The target is a type II toxin-antitoxin system RelE/ParE family toxin from Alphaproteobacteria.

Target sequence: MRRRRLVIAPEAEADLVEIEEQLLRVASSRTTNAFLGRIFAFLGGLQTASERGHRRDDIRRRLRIIGFERRLTIAFAVHEDRVDILRVFRAGRDWEAEFDEG

Starting nanobody, numbered sequentially: DVQLVESGGGLVQPGGSLRLSCAASESASGNKITAWYRQGPGEQRELVAVIFPYGDTSYADSVKGRFTISRDNAKNMVYLLMSNLRPEDTAVYYCNRLFSGPWGQGTQVTVSS

Predicted starting complex, target first:
Amino acid sequence: MRRRRLVIAPEAEADLVEIEEQLLRVASSRTTNAFLGRIFAFLGGLQTASERGHRRDDIRRRLRIIGFERRLTIAFAVHEDRVDILRVFRAGRDWEAEFDEG
Amino acid sequence: DVQLVESGGGLVQPGGSLRLSCAASESASGNKITAWYRQGPGEQRELVAVIFPYGDTSYADSVKGRFTISRDNAKNMVYLLMSNLRPEDTAVYYCNRLFSGPWGQGTQVTVSS
């Protein structure tokens, strides 16, 4: 099993901060902390099991999509020595529109 | 460009406490996720704790209940208070943005009798 360096894109970091903000409006601090902790454990796991999820090279080269607890869609790209977390979308969001040809 | 500098490491006995400091060169830390990592001898760097802009925190299972991450935005400082230290906590500790950016020199923590 290959271990890859985990890289969080600025846009994904912003997505995570927005998730924190939104959760605090509707859930307890304890519930929010627990959910964020599970997200980080999951992202860390992509370092050793990077070639997961569904390939969507039709949208963008090296793009993969994986669901998390049916609440998030995580978009990431797998390279030889790293995995880039590109975006973290809430479920039901039209995330495909965010990946215009560019 | 933000640079993060670690300090506060040292030699401590098992069961002891130590507070690590992470100084930012600019006020960019308030709207970003900041994390503490550690790397023990012959091991890969591992995430220890994170703090979000709105104050939420997360910890690795191995340190939960013993370590506390906190932030002082007025001083551009992030801290890691380590309590009830064990020999397996011996490592070089780093602060950084979440999984990105260049690494600093780190600060050595050694837990030994």
């Amino acid at each position: 099993m290959r271990r890859r360096r985990l890289v969080i894109a600025p846009e994904a970091e912003a997505d995570l901060v927005e998730i924190e903000e939104q959760l605090l409006r509707v859930a307890s601090s304890r519930t929010t902390n627990a959910f964020l902790g599970r997200i980080f454990a999951f992202l860390g796991g992509l370092q050793t099991a990077s070639e997961r999820g569904h390939r969507r090279d039709d949208i963008r080269r090296r793009l993969r999509i994986i669901g998390f607890e049916r609440r998030l869609t995580i978009a990431f790209a797998v390279h030889e020595d790293r995995v880039d977390i590109l975006r973290v979308f809430r479920a039901g969001r039209d995330w495909e529109a965010e990946f215009d040809e560019g | 460009d933000v640079q993060l500098v670690e300090s506060g490491g040292g030699l401590v006995q098992p069961g002891g406490s130590l507070r690590l400091s992470c100084a930012a060169s600019e006020s960019a830390s308030g709207n970003k996720i900041t994390a503490w990592y550690r790397q023990g001898p012959g091991e890969q760097r591992e995430l220890v704790a994170v703090i979000f802009p709105y104050g939420d925190t997360s910890y690795a299972d191995s340190v939960k209940g013993r370590f506390t991450i906190s932030r002082d935005n007025a001083k551009n400082m992030v801290y890691l208070l380590m309590s009830n230290l064990r020999p397996e906590d011996t490592a070089v500790y780093y602060c950084n943005r979440l999984f990105s950016g260049p690494w600093g020199q780190g600060t050595q923590v050694t837990v030994s009798s």

All structures and effects on binding here are a model's predictions, not measurements.

## Mutant D56N

Problem: The binder's Asp56, in CDR2, touches the target's Asn33 and Leu36 and makes a backbone hydrogen bond to Glu20, despite their like charges. With D56N, is predicted binding tightened or loosened?

Solution: Seemingly neither. Asn56 removes the like-charge pairing, hydrogen-bonds to the target's Asn33 and reaches Leu24 and Thr32, while the binder's Ser58 loses the target's Phe40. These changes may cancel, and Asp56 stays.

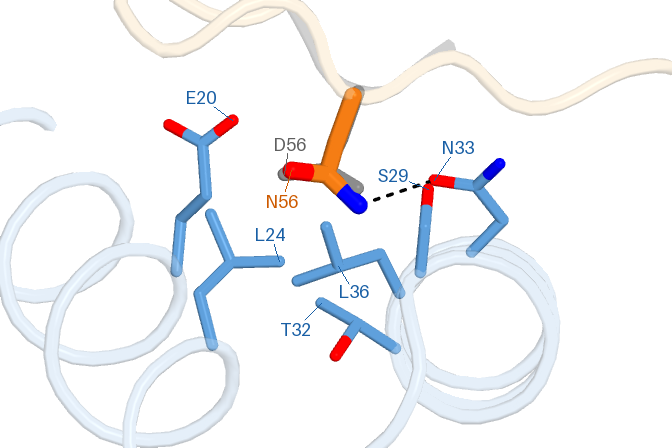
D56N near the target's Glu20 and Asn33, with the old side chain gray, the new one orange and target residues blue. Throughout, dashed lines are the polar contacts of just the one model drawn; only those that persist from model to model count as bonds in the text.

## Mutant Y54D

Problem: Tyr54, in CDR2, lies against the target's Glu20, Glu21 and Leu24, with a backbone hydrogen bond to Glu20. Would you keep Y54D or drop it?

Solution: Drop it; predicted binding suffers badly. The model finds no reliable pose, probably because the glutamates repel aspartate.

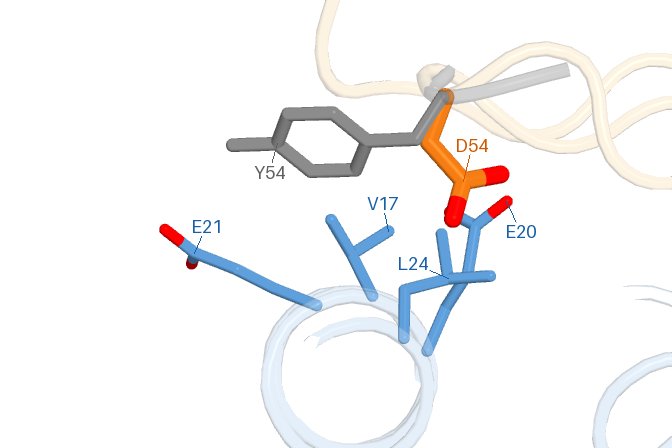
Y54D overlaid on the earlier pose, beside the target's Glu20, Glu21 and Leu24.

## Mutant I33H

Problem: Ile33, in CDR1, nestles against the target's Glu13, Leu16 and Val17, with a backbone hydrogen bond to Glu13. Would I33H hurt the binder's grip?

Solution: Yes, it is predicted to weaken binding greatly. No convincing complex emerges, and a polar ring likely suits this greasy spot poorly.

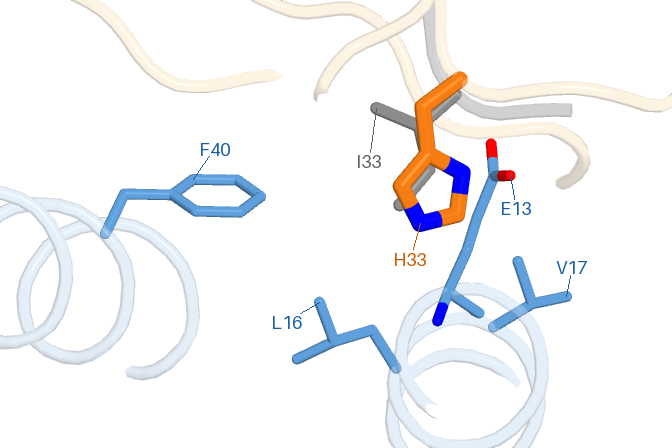
I33H overlaid on the earlier pose, near the target's Glu13, Leu16 and Val17.

## Mutant F52P

Problem: Phe52, in CDR2, contacts the target's Leu16, Glu20, Leu36 and Phe40. With F52P, is predicted binding tightened or loosened?

Solution: Loosened, by the look of it, and the pose becomes uncertain. Proline probably cannot fill the aromatic ring's space and may distort the loop.

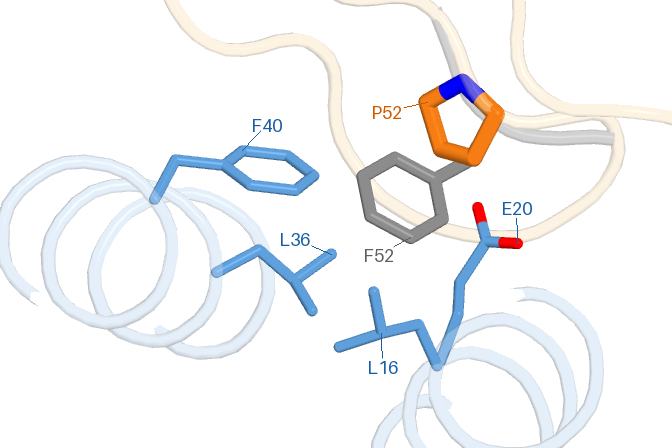
F52P overlaid on the earlier pose, among the target's Leu16, Leu36 and Phe40.

## Mutant S100D

Problem: Ser100, in CDR3, has no consistent contact with the target. Would you keep S100D or drop it?

Solution: Drop it; predicted binding suffers. The model cannot place the binder with confidence, and the contacts don't explain why.

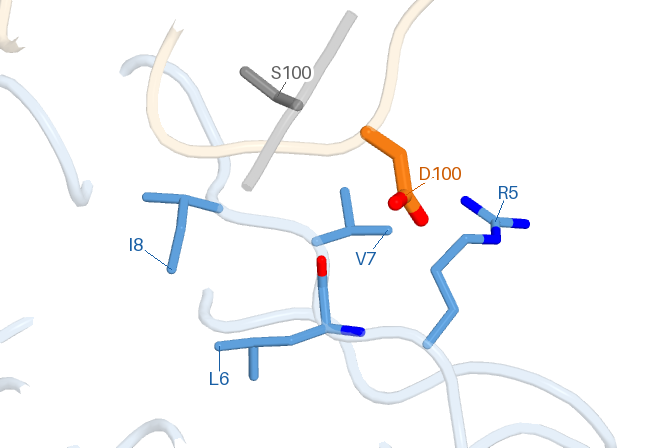
S100D overlaid on the earlier pose, near the target's Arg5 through Ile8.

## Mutant V50T with L98M

Problem: Val50 in CDR2 and Leu98 in CDR3 both touch the target's Phe40, and Leu98 also meets Ile8. Would V50T with L98M hurt the grip?

Solution: Yes, binding is expected to weaken sharply, with no dependable pose. Threonine adds polarity to a hydrophobic patch and methionine adds flexibility, so either swap could be responsible.

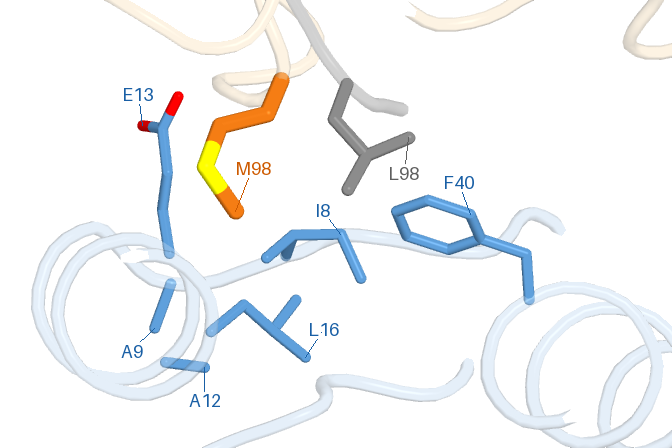
L98M overlaid on the earlier pose, near the target's Ile8 and Phe40.

## Mutant Y54R

Problem: Tyr54 rests on the target's Glu20, Glu21 and Leu24. With Y54R, is predicted binding tightened or loosened?

Solution: Tightened, by the look of it. Arg54 retains tyrosine's contacts and adds a salt bridge to Glu21. A long, positive side chain appears to suit the acidic patch where aspartate fares badly. This mutant becomes the current lead.

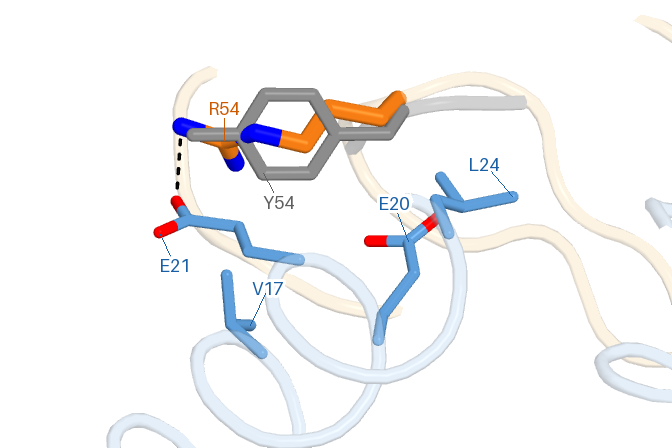
Y54R beside the target's Glu20, Glu21 and Leu24.

## Mutant I33L

Problem: In the current lead, Ile33 touches the target's Glu13 and Val17. Would you keep I33L or drop it?

Solution: Drop it; predicted binding falls steeply, and no reliable pose appears. Leucine is similarly hydrophobic but branches farther from the backbone, so, taken with I33H, this suggests that isoleucine's shape matters.

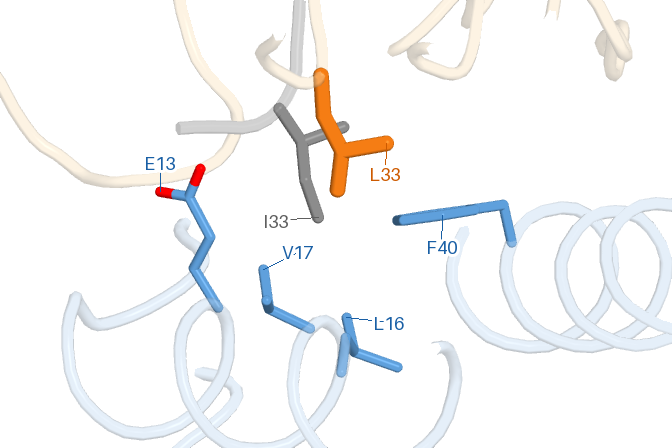
I33L near the target's Glu13, Leu16 and Val17.

## Mutant F52Y

Problem: Phe52 sits among the target's Leu16, Glu20, Leu36 and Phe40. Would F52Y hurt the grip?

Solution: Yes, predicted binding weakens greatly, and the model settles on no clear pose. The pocket may have neither room nor a partner for the added hydroxyl.

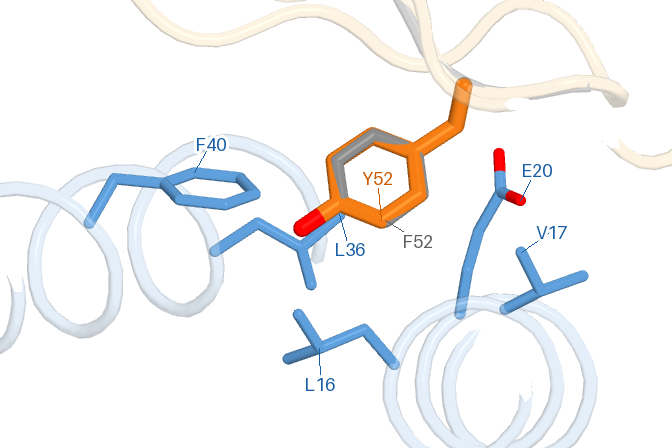
F52Y among the target's Leu16, Glu20, Leu36 and Phe40.

## Mutant N31T with L98K

Problem: Asn31, in CDR1, only grazes the target's Val17, while Leu98 leans on Ile8 and Phe40. With N31T and L98K, is predicted binding tightened or loosened?

Solution: Loosened a great deal, by the look of it. Neither new residue holds a contact. The binder's Phe99 picks up the target's Phe40 and Leu43, and Ser100 hydrogen-bonds to the target's Leu6 backbone, but Ile33 and Phe52 lose the target's Val17 and Leu16, respectively. A charge in a hydrophobic patch is a plausible cause, though neither swap is tested alone.

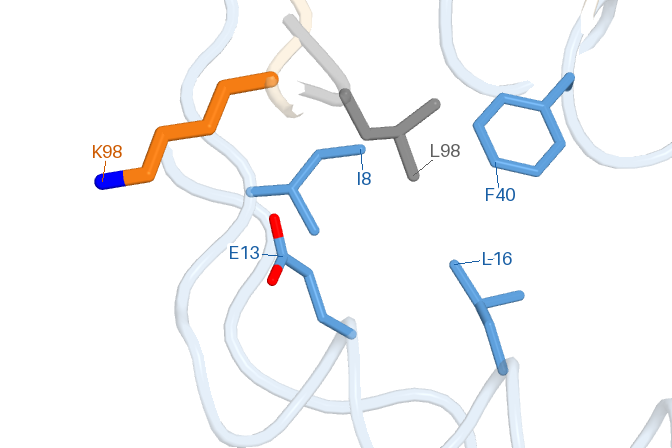
L98K near the target's Ile8 and Phe40.

## Mutant S58V

Problem: In the current lead, Ser58 of CDR2 just brushes the target's Leu36 and Gly37. Would you keep S58V or drop it?

Solution: Keep it; predicted binding improves greatly. Val58 sits snugly against the target's Leu36, Gly37 and Phe40, and the binder's Asp56 now reaches the target's Thr32. Valine probably fills the hollow that glycine leaves on the helix, covering nonpolar surface better than serine. S58V joins Y54R in the current lead.

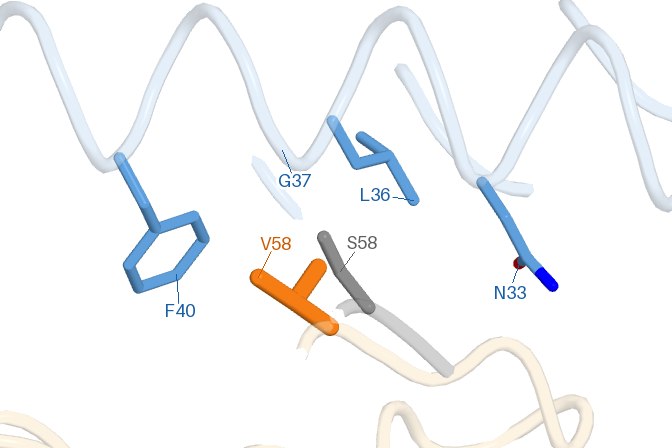
S58V against the target's Leu36, Gly37 and Phe40.

## Mutant F52L

Problem: Phe52 still spans the target's Leu16, Glu20, Leu36 and Phe40. Would F52L hurt the grip?

Solution: Yes, a large loss of binding is predicted. Leu52 keeps the other contacts but misses Leu16. The binder's Asp56 also loses the target's Thr32, although Phe99 gains the target's Gly44. With proline and tyrosine also faring poorly, the pocket seems to need a full-sized, nonpolar ring.

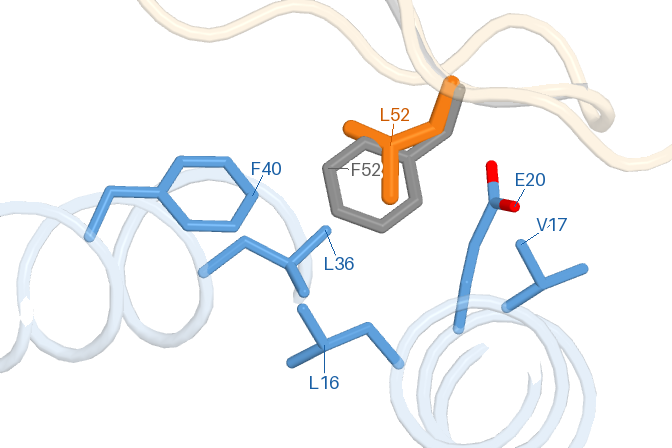
F52L among the target's Leu16, Leu36 and Phe40.

## Mutant L98I with G101D

Problem: In CDR3, Leu98 contacts the target's Ile8 and Phe40, while Gly101 has no lasting contact. With L98I and G101D, is predicted binding tightened or loosened?

Solution: Tightened, by the look of it. Ile98 keeps leucine's partners and adds the target's Glu13, while Asp101 forms a salt bridge with the target's Arg5. Between them, Phe99 gains the target's Val7 and a backbone-to-backbone hydrogen bond with Ile8. The loop seems better seated along the target's strand, though neither swap can be credited alone. Both enter the current lead.

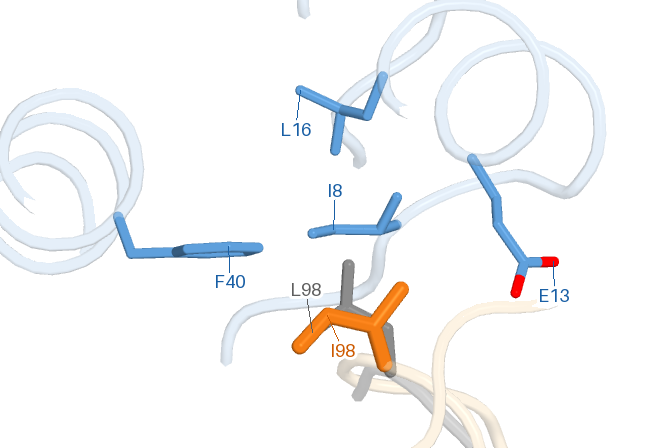
L98I near the target's Ile8, Glu13 and Phe40.

## Mutant N31D

Problem: Asn31 makes only glancing contact with the target's Val17. Would you keep N31D or drop it?

Solution: Either way; predicted binding hardly shifts. Asp31 skims Val17 just as lightly, probably too peripheral for its charge to matter. The current lead keeps Asn31.

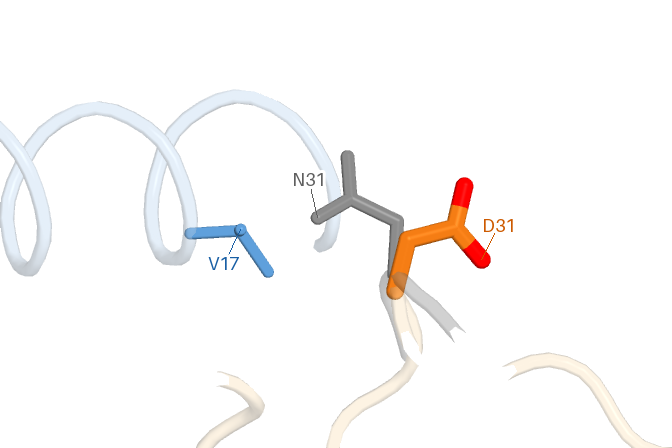
N31D near the target's Val17.

## Mutant R54G

Problem: Arg54 lies along the target's Glu20, Glu21 and Leu24, forming a salt bridge with Glu21. Would R54G hurt the grip?

Solution: Yes, it is predicted to weaken binding severely. Gly54 retains only the backbone hydrogen bond to Glu20, and the binder's Phe99 loses the target's Val7. Since uncharged tyrosine serves reasonably here, packing likely matters alongside charge.

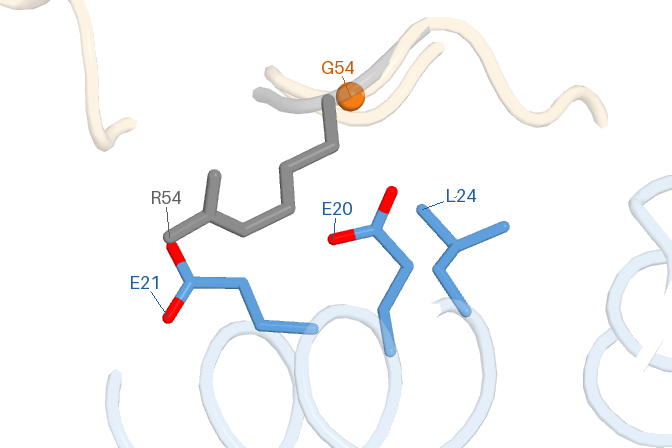
R54G beside the target's Glu20, Glu21 and Leu24.

## Mutant R97K

Problem: Arg97, in CDR3, only just reaches the target's Glu13. With R97K, is predicted binding tightened or loosened?

Solution: Seemingly neither. Lys97 makes no regular contact, but it keeps the charge, and there was probably little to lose. Arg97 stays.

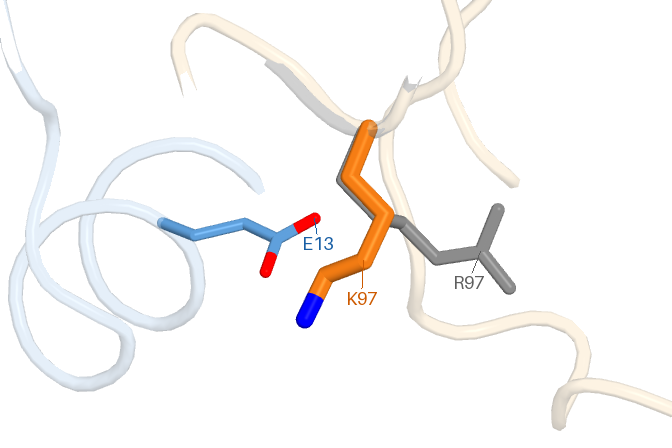
R97K near the target's Glu13.

## What this target wants

The best design carries Y54R, S58V, L98I and G101D. It is predicted to bind far better than the start, with a confidently modelled interface.

Final sequence: DVQLVESGGGLVQPGGSLRLSCAASESASGNKITAWYRQGPGEQRELVAVIFPRGDTVYADSVKGRFTISRDNAKNMVYLLMSNLRPEDTAVYYCNRIFSDPWGQGTQVTVSS

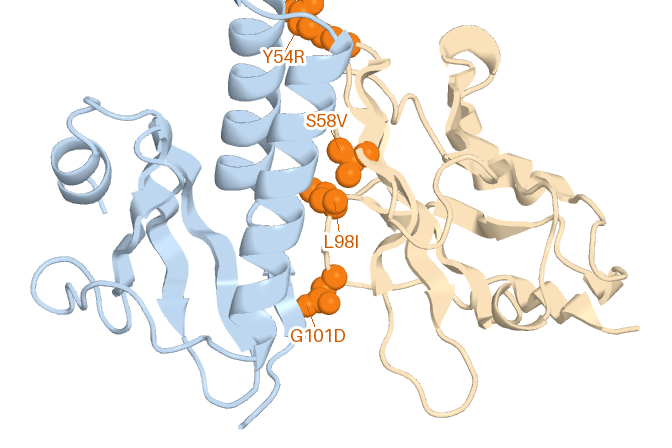
The final complex, with the target pale blue, the binder pale orange and side chains that differ from the start as orange spheres.

The predictions favor a closely fitted hydrophobic core. The binder's Phe52 and Ile33 cover the target's Leu16 and its surroundings, while Leu47, Val50, Val58 and Ile98 gather around the target's Phe40. Position 58 does well with a compact nonpolar side chain, and Phe99 lies along the target's strand at Leu6 to Ile8.

Around that core, they favor complementary charges: a long, positive side chain at 54 for the target's Glu21, and possibly an acid at 101 for its Arg5. The binder's unchanged Lys32 also pairs with the target's Glu13. Positions 31, 56 and 97 tolerate the conservative swaps tried.

The predictions argue against replacing Ile33 or Phe52, even with close relatives, against aspartate or glycine at 54, and against aspartate at 100. Polar or charged residues at 50 and 98 also look risky, though that evidence comes only from paired swaps.